# Design review: a minibinder against a Bacillota conjugal transfer protein

Target, the conjugal transfer protein: MPFFITKEVNLKKELTTVKNKIRKLKDKKALIDEELEPLLIREEELENEEIVAICRKNNITIADLMAKFRKKQSEIKKSDETEKETATLINKNNNENEENTDENN

Starting minibinder, 76 residues: SEKEARRRRMKEIRKKMRAVIGMIIEKKRIIKRIRENGGDSPDDKREIRRLQRQIDTLQARLGFQVFRLMILMLLD

Structure prediction before any mutation:
């Protein structure tokens, strides 16, 4: 068999071998991804349950949280209205109110 | 993908929720300690009121994160 023909055949065999290994690894990756998905879903469920459990232990309820959130929103809206109507007259220095007002969202 | 981005954002929100919950618990523990050590002086009552206002602010922040999480859950 000619020397150059034998080398070309060997290169094609090696290329085929490498392609097959790549395909097998891609198949394994797909199987791993399939097994991972239900675990990710279960992790999310457990993280939610953990937060709920901590809140219950400390008497923190969603109703209280939403009430506090709505009250804060109402205070912001009411403050804006008052500032607009009394922009020309500000006499009181409310330093104690501002100790926590620099907090951005 | 969109599923992965949503999943990452929800995980970030849960992380913020745990941090805020931790701050609330710490401040409640301090209030409990003040009350167990008497808690009757005007200074003690003032400090308890200050801590309670801080807790109210943190609870409002936690409520916002609950709202964000609920919106993301509805987008499934």
């Amino acid at each position: 068999m000619p020397f150059f023909i034998t080398k070309e055949v060997n290169l094609k065999k090696e290329l085929t071998t490498v392609k097959n290994k790549i395909r097998k690894l891609k198949d394994k990756k797909a199987l791993i991804d399939e097994e991972l998905e239900p675990l990710l879903i279960r992790e999310e469920e457990l993280e939610n349950e953990e937060i709920v459990a901590i809140c219950r232990k400390n008497n923190i309820t969603i109703a209280d949280l939403m009430a506090k959130f709505r009250k804060k929103q109402s205070e912001i809206k009411k403050s804006d209205e008052t500032e607009k109507e009394t922009a020309t007259l500000i006499n009181k220095n409310n330093n104690e109110n501002e100790e926590n007002t620099d907090e951005n969202n | 993908s969109e599923k992965e981005a949503r999943r990452r954002r929800m995980k970030e929100i849960r992380k913020k929720m745990r941090a805020v919950i931790g701050m609330i618990i710490e401040k409640k523990r301090i209030i409990k300690r003040i009350r167990e050590n008497g808690g009757d002086s005007p200074d003690d009552k003032r400090e308890i009121r200050r801590l309670q206002r801080q807790i109210d602010t943190l609870q409002a922040r936690l409520g916002f994160q609950v709202f964000r999480l609920m919106i993301l859950m509805l987008l499934d």

The target site was largely helical. Binder helix 1 faced an acidic stretch, where its Arg7, Lys11 and Arg14 formed salt bridges with glutamates, then continued past target Ile51, Cys55 and Asn58. Binder helix 2 lay against target Leu65, Lys68, Phe69 and Lys72, a mixed hydrophobic and basic surface. All structures and outcomes here were computed, not measured.

## K11A

Versus the starting design, K11A was probably the stronger binder, and it became the working design. On binder helix 1, Lys11 had formed a salt bridge with target Glu43, whereas alanine made no lasting contact. That loss did not explain the gain.

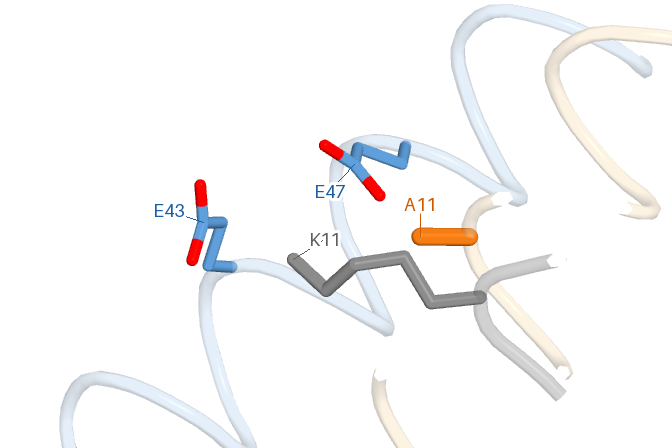
K11A, with the old side chain gray, the new one orange, and target Glu43 and Glu47 blue. Dashes in these pictures mark polar contacts in a single prediction; a bond that most other predictions lack is treated as absent in the text.

## F64S

There was reason to expect that F64S made binding much weaker. Phe64 on binder helix 2 had rested against target Phe69, and the serine variant could not be placed reliably. A small polar side chain probably could not replace that hydrophobic contact.

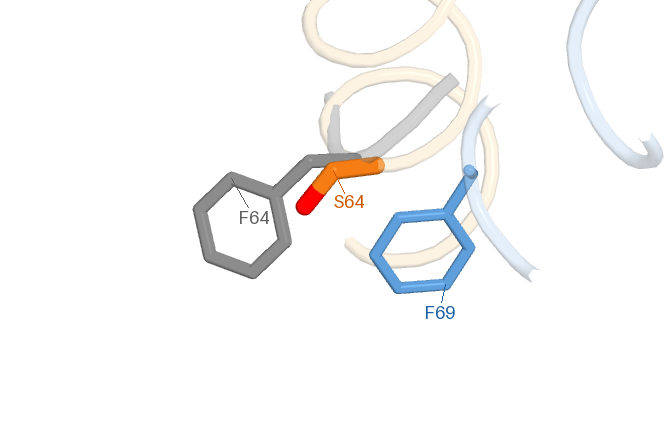
F64S overlaid on the earlier pose, beside target Phe69.

## Q59K

Q59K behaved in the model as a badly compromised binder. Gln59 on binder helix 2 had lain against target Leu65 and Lys68. With lysine, no dependable binding mode emerged, leaving the cause unclear.

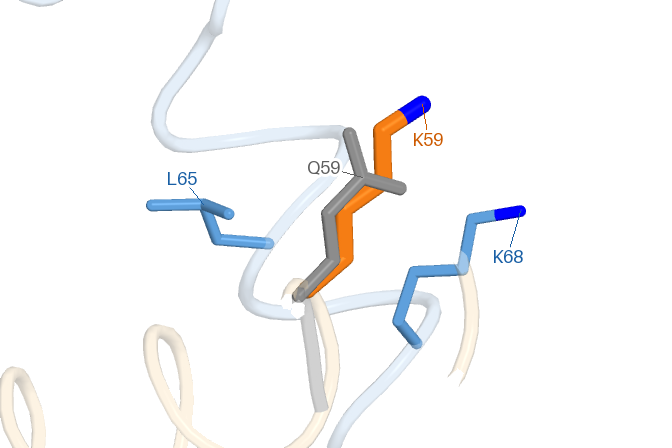
Q59K overlaid on the earlier pose, with target Leu65 and Lys68.

## K3V+R6Q

For K3V+R6Q, predicted affinity fell sharply. On binder helix 1, Lys3 had only grazed target Glu37, and Arg6 had no regular partner. The variant's placement was uncertain. Removing two positive charges may have weakened attraction to the acidic stretch, though neither mutation was tested alone.

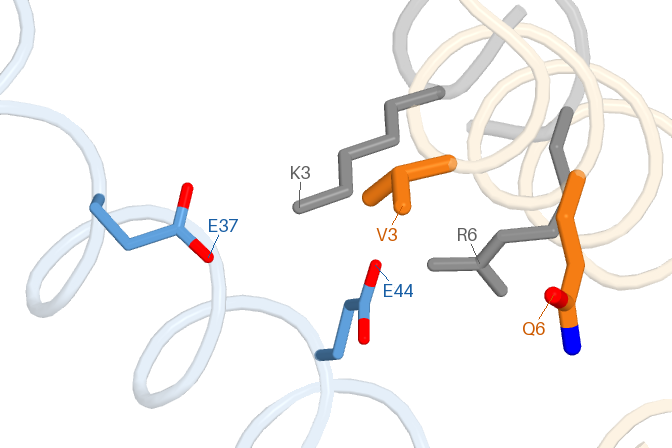
K3V+R6Q with target Glu37 and Glu44.

## A60E

With A60E, the complex was expected to form far less readily. Ala60 on binder helix 2 had nestled against target Lys68 and Lys72. Glutamate gave no clear pose despite those positive neighbours, suggesting that space mattered more than charge.

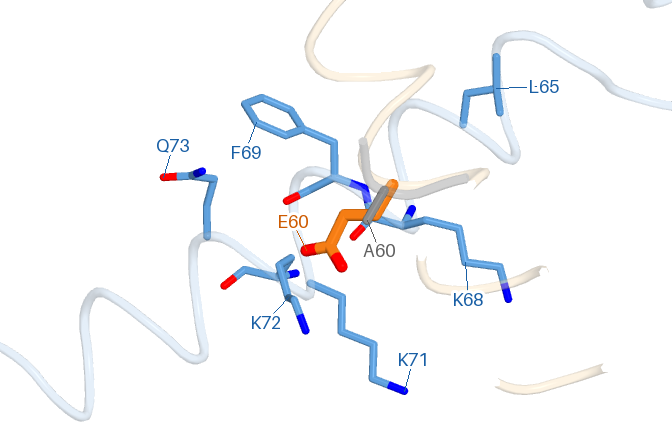
A60E overlaid on the earlier pose, among target residues including Lys68, Phe69 and Lys72.

## Q59K+F64S

Versus the working design, Q59K+F64S was probably a far weaker binder. It altered the binder residues touching target Leu65, Lys68 and Phe69, and could not be positioned with confidence. Each mutation had fared poorly alone, and neither rescued the other.

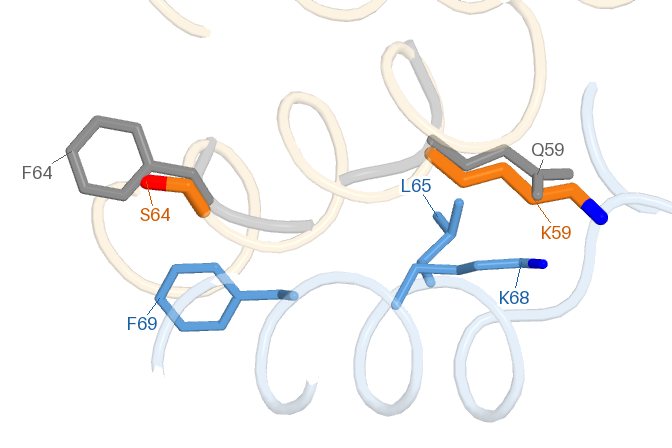
Q59K+F64S overlaid on the earlier pose, with target Leu65, Lys68 and Phe69.

## F67I

F67I was expected to weaken binding greatly. Phe67 on binder helix 2 had also touched target Phe69, and isoleucine left the binding mode unresolved. Since isoleucine is hydrophobic too, the ring's shape or reach may have mattered.

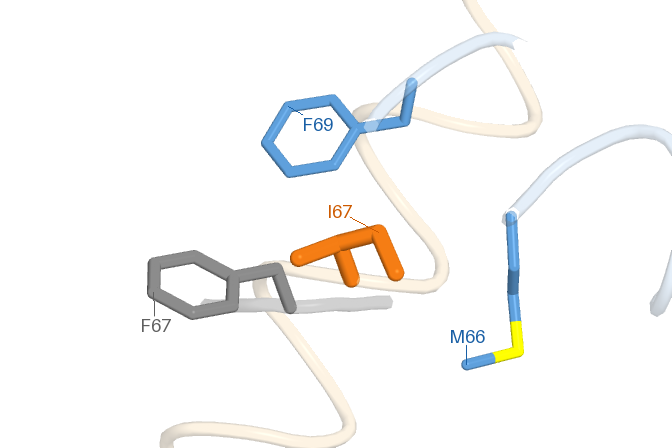
F67I with target Met66 and Phe69.

## Q59K+M73D

Q59K+M73D was modelled as a severely compromised binder. Binder Gln59 had touched target Leu65 and Lys68, while binder Met73, also on helix 2, had just brushed target Asn48. No trustworthy pose emerged, as with Q59K alone, so the aspartate's effect remained unknown.

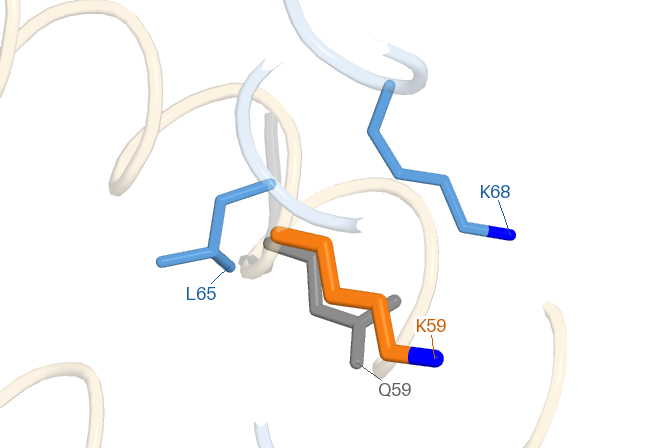
Q59K from Q59K+M73D, overlaid on the earlier pose with target Leu65 and Lys68.

## A60V

For A60V, computed affinity dropped steeply. Even valine, replacing the alanine against target Lys68 and Lys72, left the binder without a convincing placement. Together with A60E, this suggested a tight space, although valine also suits helices less well.

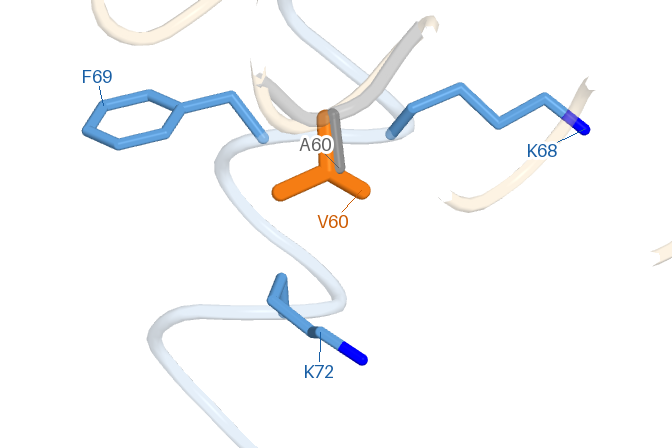
A60V overlaid on the earlier pose, with target Lys68, Phe69 and Lys72.

## Q59K+I71R

With Q59K+I71R, the complex was predicted to form more readily, and both mutations joined K11A in the working design. Binder Lys59 retained the contacts with target Leu65 and Lys68 and added a salt bridge to target Asp64. Binder Asp56 gained packing against target Lys68, while binder Val66 lost contact with target Met66.

Q59K alone had fared badly on the same background, so I71R made the difference. Yet position 71, on binder helix 2, had no persistent target contact before or after, leaving the rescue unexplained. I71R was never tested alone.

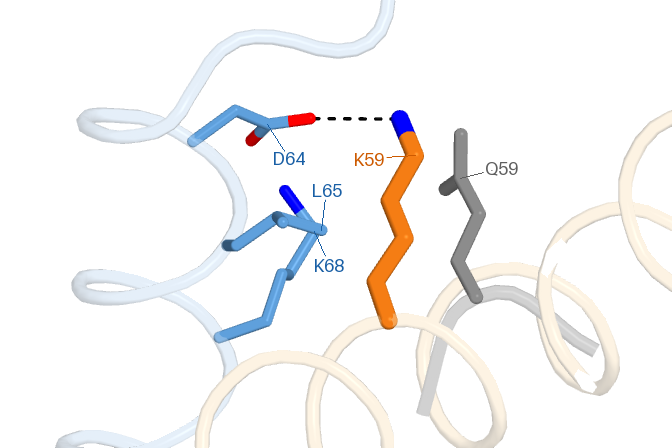
Q59K from Q59K+I71R, with target Asp64, Leu65 and Lys68.

## A11K

Versus the new working design, the reversion A11K was probably an equally good binder. Unlike alanine, binder Lys11 formed salt bridges with target Glu43 and Glu47, and binder Met17 gained contact with target Ile51. Alanine was retained, although its earlier advantage did not reappear on this background.

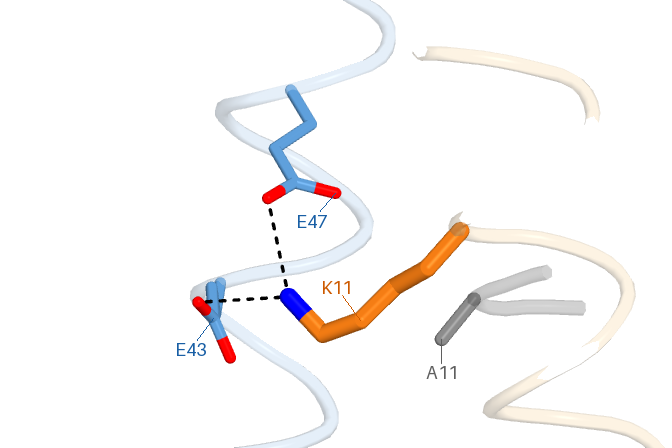
A11K with target Glu43 and Glu47.

## R18L

There was reason to expect that R18L made binding neither stronger nor weaker, and it was not kept. At this position on binder helix 1, arginine and leucine both leaned on target Ile51, suggesting that the contact relied on hydrocarbon rather than charge.

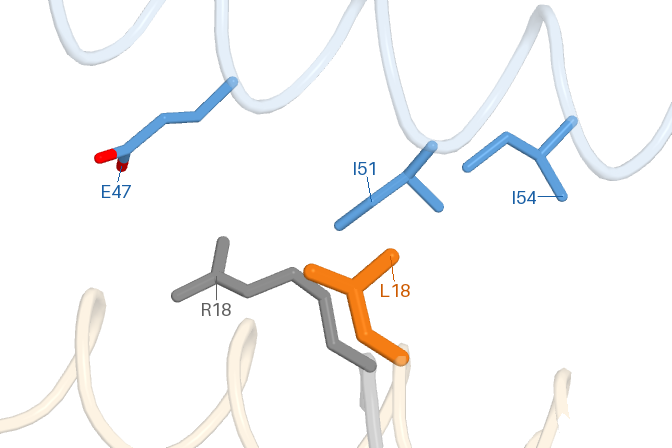
R18L with target Glu47, Ile51 and Ile54.

## I25L+A60Y

I25L+A60Y behaved in the model as a much poorer binder. Leu25 on binder helix 1 preserved the contact with target Asn58, but binder Tyr60 met target Phe69 instead of Lys68 and Lys72. The binder shifted: its Asp56 left target Lys68, while its Met17 and Val66 reached target Ile51 and Met66. Crowding at position 60 would fit the earlier designs, though I25L could not be excluded.

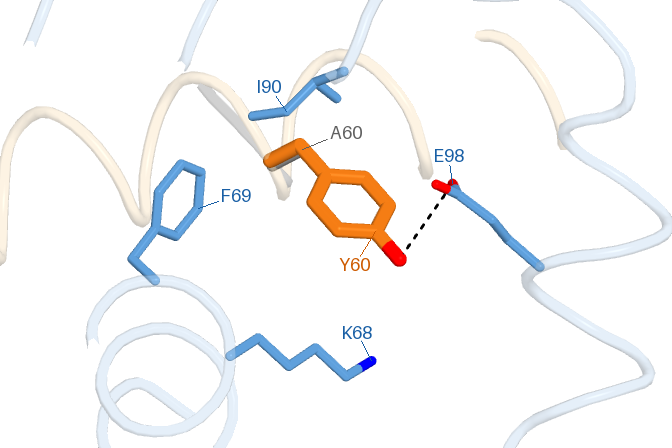
A60Y with target Lys68 and Phe69, the old binder overlaid on the new pose.

## R53E

For R53E, predicted affinity stayed about level, and arginine was retained. Neither side chain at this position on binder helix 2 engaged the target consistently, which probably explained the tolerance of a charge reversal.

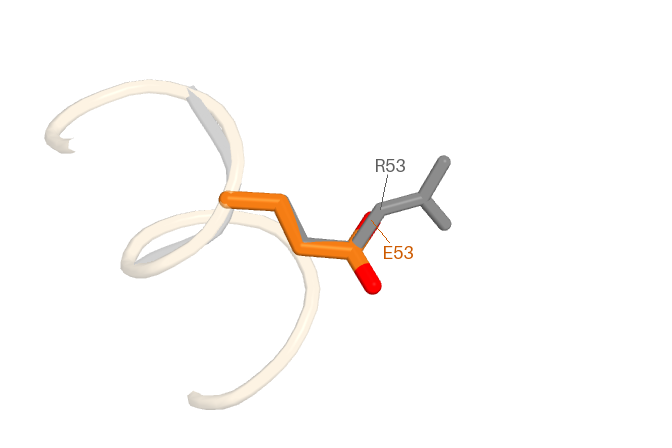
R53E, the old binder overlaid on the new pose, with no target residue near enough to draw.

## R18K+F64Y

With R18K+F64Y, the complex was expected to form about as readily, and neither mutation was kept. Binder Lys18 still touched target Ile51 and added a salt bridge to target Glu50, while binder Met17 also reached Ile51. Binder Tyr64 stayed against target Phe69, consistent with either aromatic ring serving there.

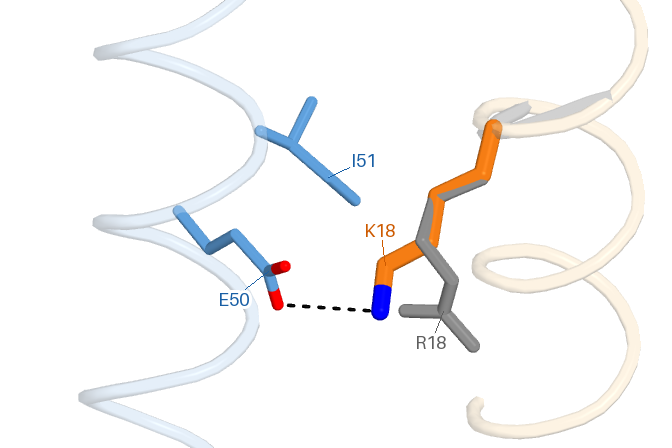
R18K with target Glu50 and Ile51, the old binder overlaid on the new pose.

## Q54Y

Q54Y was probably as good a binder as the working design, and was not adopted. Neither glutamine nor tyrosine at this spot on binder helix 2 held a target contact. The pose shifted and binder Val66 met target Met66, without evident benefit.

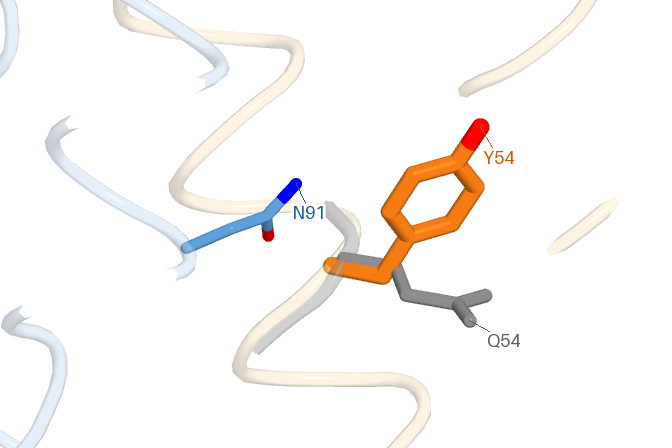
Q54Y with target Asn91, the old binder overlaid on the new pose.

## R18M

R18M was expected to leave binding about unchanged, so arginine stayed. Binder Met18 extended the contact from target Ile51 to Ile54, and binder Met17 also touched Ile51. As with leucine and lysine, a side chain with enough hydrocarbon seemed to suffice.

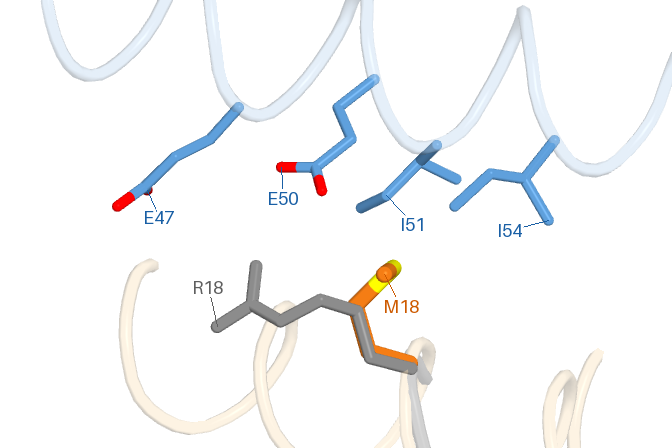
R18M with target Glu47, Glu50, Ile51 and Ile54.

## K3W+D56K

K3W+D56K was modelled as a heavily compromised binder, with no well-defined pose. In the working design, binder Lys3 formed a salt bridge with target Glu37, and Asp56 on binder helix 2 lay against target Lys68. Losing the bridge, bringing two lysines together, or both could have been responsible.

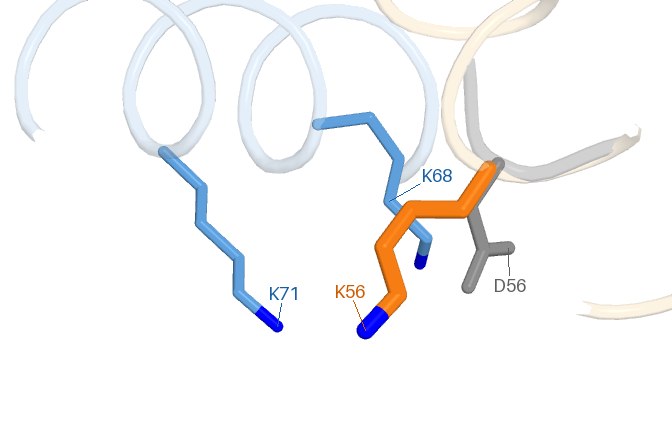
D56K overlaid on the earlier pose, with target Lys68 and Lys71.

## K59Y+F64I

For K59Y+F64I, predicted affinity fell, and the working design stood. Binder Tyr59 spread across target Ile60, Asp64, Leu65 and Lys68 but lost the salt bridge. Binder Ile64 still touched target Phe69, while binder Ala60 lost contact with target Lys68. Either the missing charge at 59 or the missing ring at 64 may have contributed.

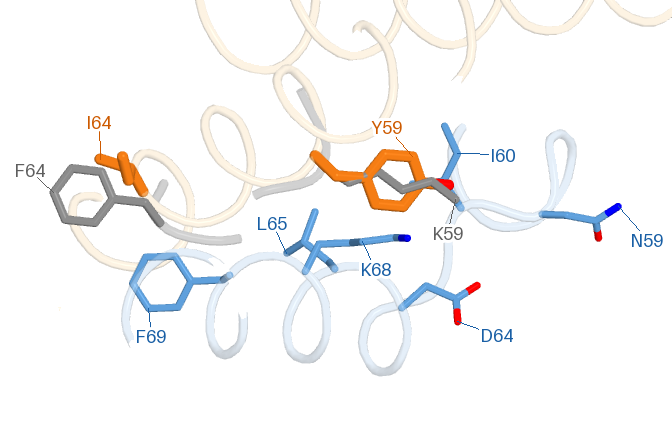
K59Y+F64I with target residues including Ile60, Asp64, Leu65, Lys68 and Phe69.

## K11A+Q59K+I71R

The best design overall carried K11A+Q59K+I71R and was predicted to bind far better than the start. Its interface was modelled with moderate confidence.

Final sequence: SEKEARRRRMAEIRKKMRAVIGMIIEKKRIIKRIRENGGDSPDDKREIRRLQRQIDTLKARLGFQVFRLMRLMLLD

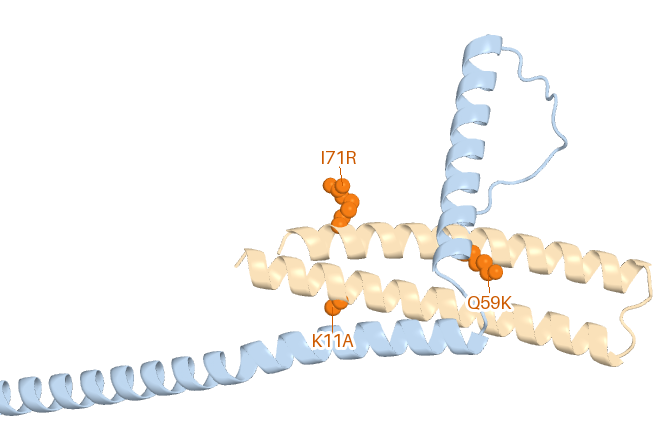
The whole final complex, with the target pale blue, the binder pale orange and the K11A+Q59K+I71R side chains as orange spheres.

## What the predictions favored

On binder helix 1, the predictions favored keeping positive charge toward the acidic stretch, with Lys3, Arg7 and Arg14 bridging to target Glu37, Glu44 and Glu47. Both designs that removed Lys3 fared badly, though each carried another mutation. Binder Ile21 met target Cys55, and binder Ile25 and Lys28 met target Asn58, but these, like Arg7 and Arg14, were never varied. Binder positions 18, 53 and 54 tolerated the substitutions tried, and position 11 ultimately accepted alanine or lysine.

On binder helix 2, they favored a small Ala60 against target Lys68 and Lys72, and aromatic rings at 64 and 67 near target Phe69. Binder Asp56 and the unvaried Leu62 completed this face, against target Lys68 and Leu65 respectively. Binder Lys59, paired with target Asp64, was favored only alongside Arg71. The changes to avoid were enlarging position 60, removing either ring, introducing Q59K without I71R and, less certainly, placing a positive charge at 56.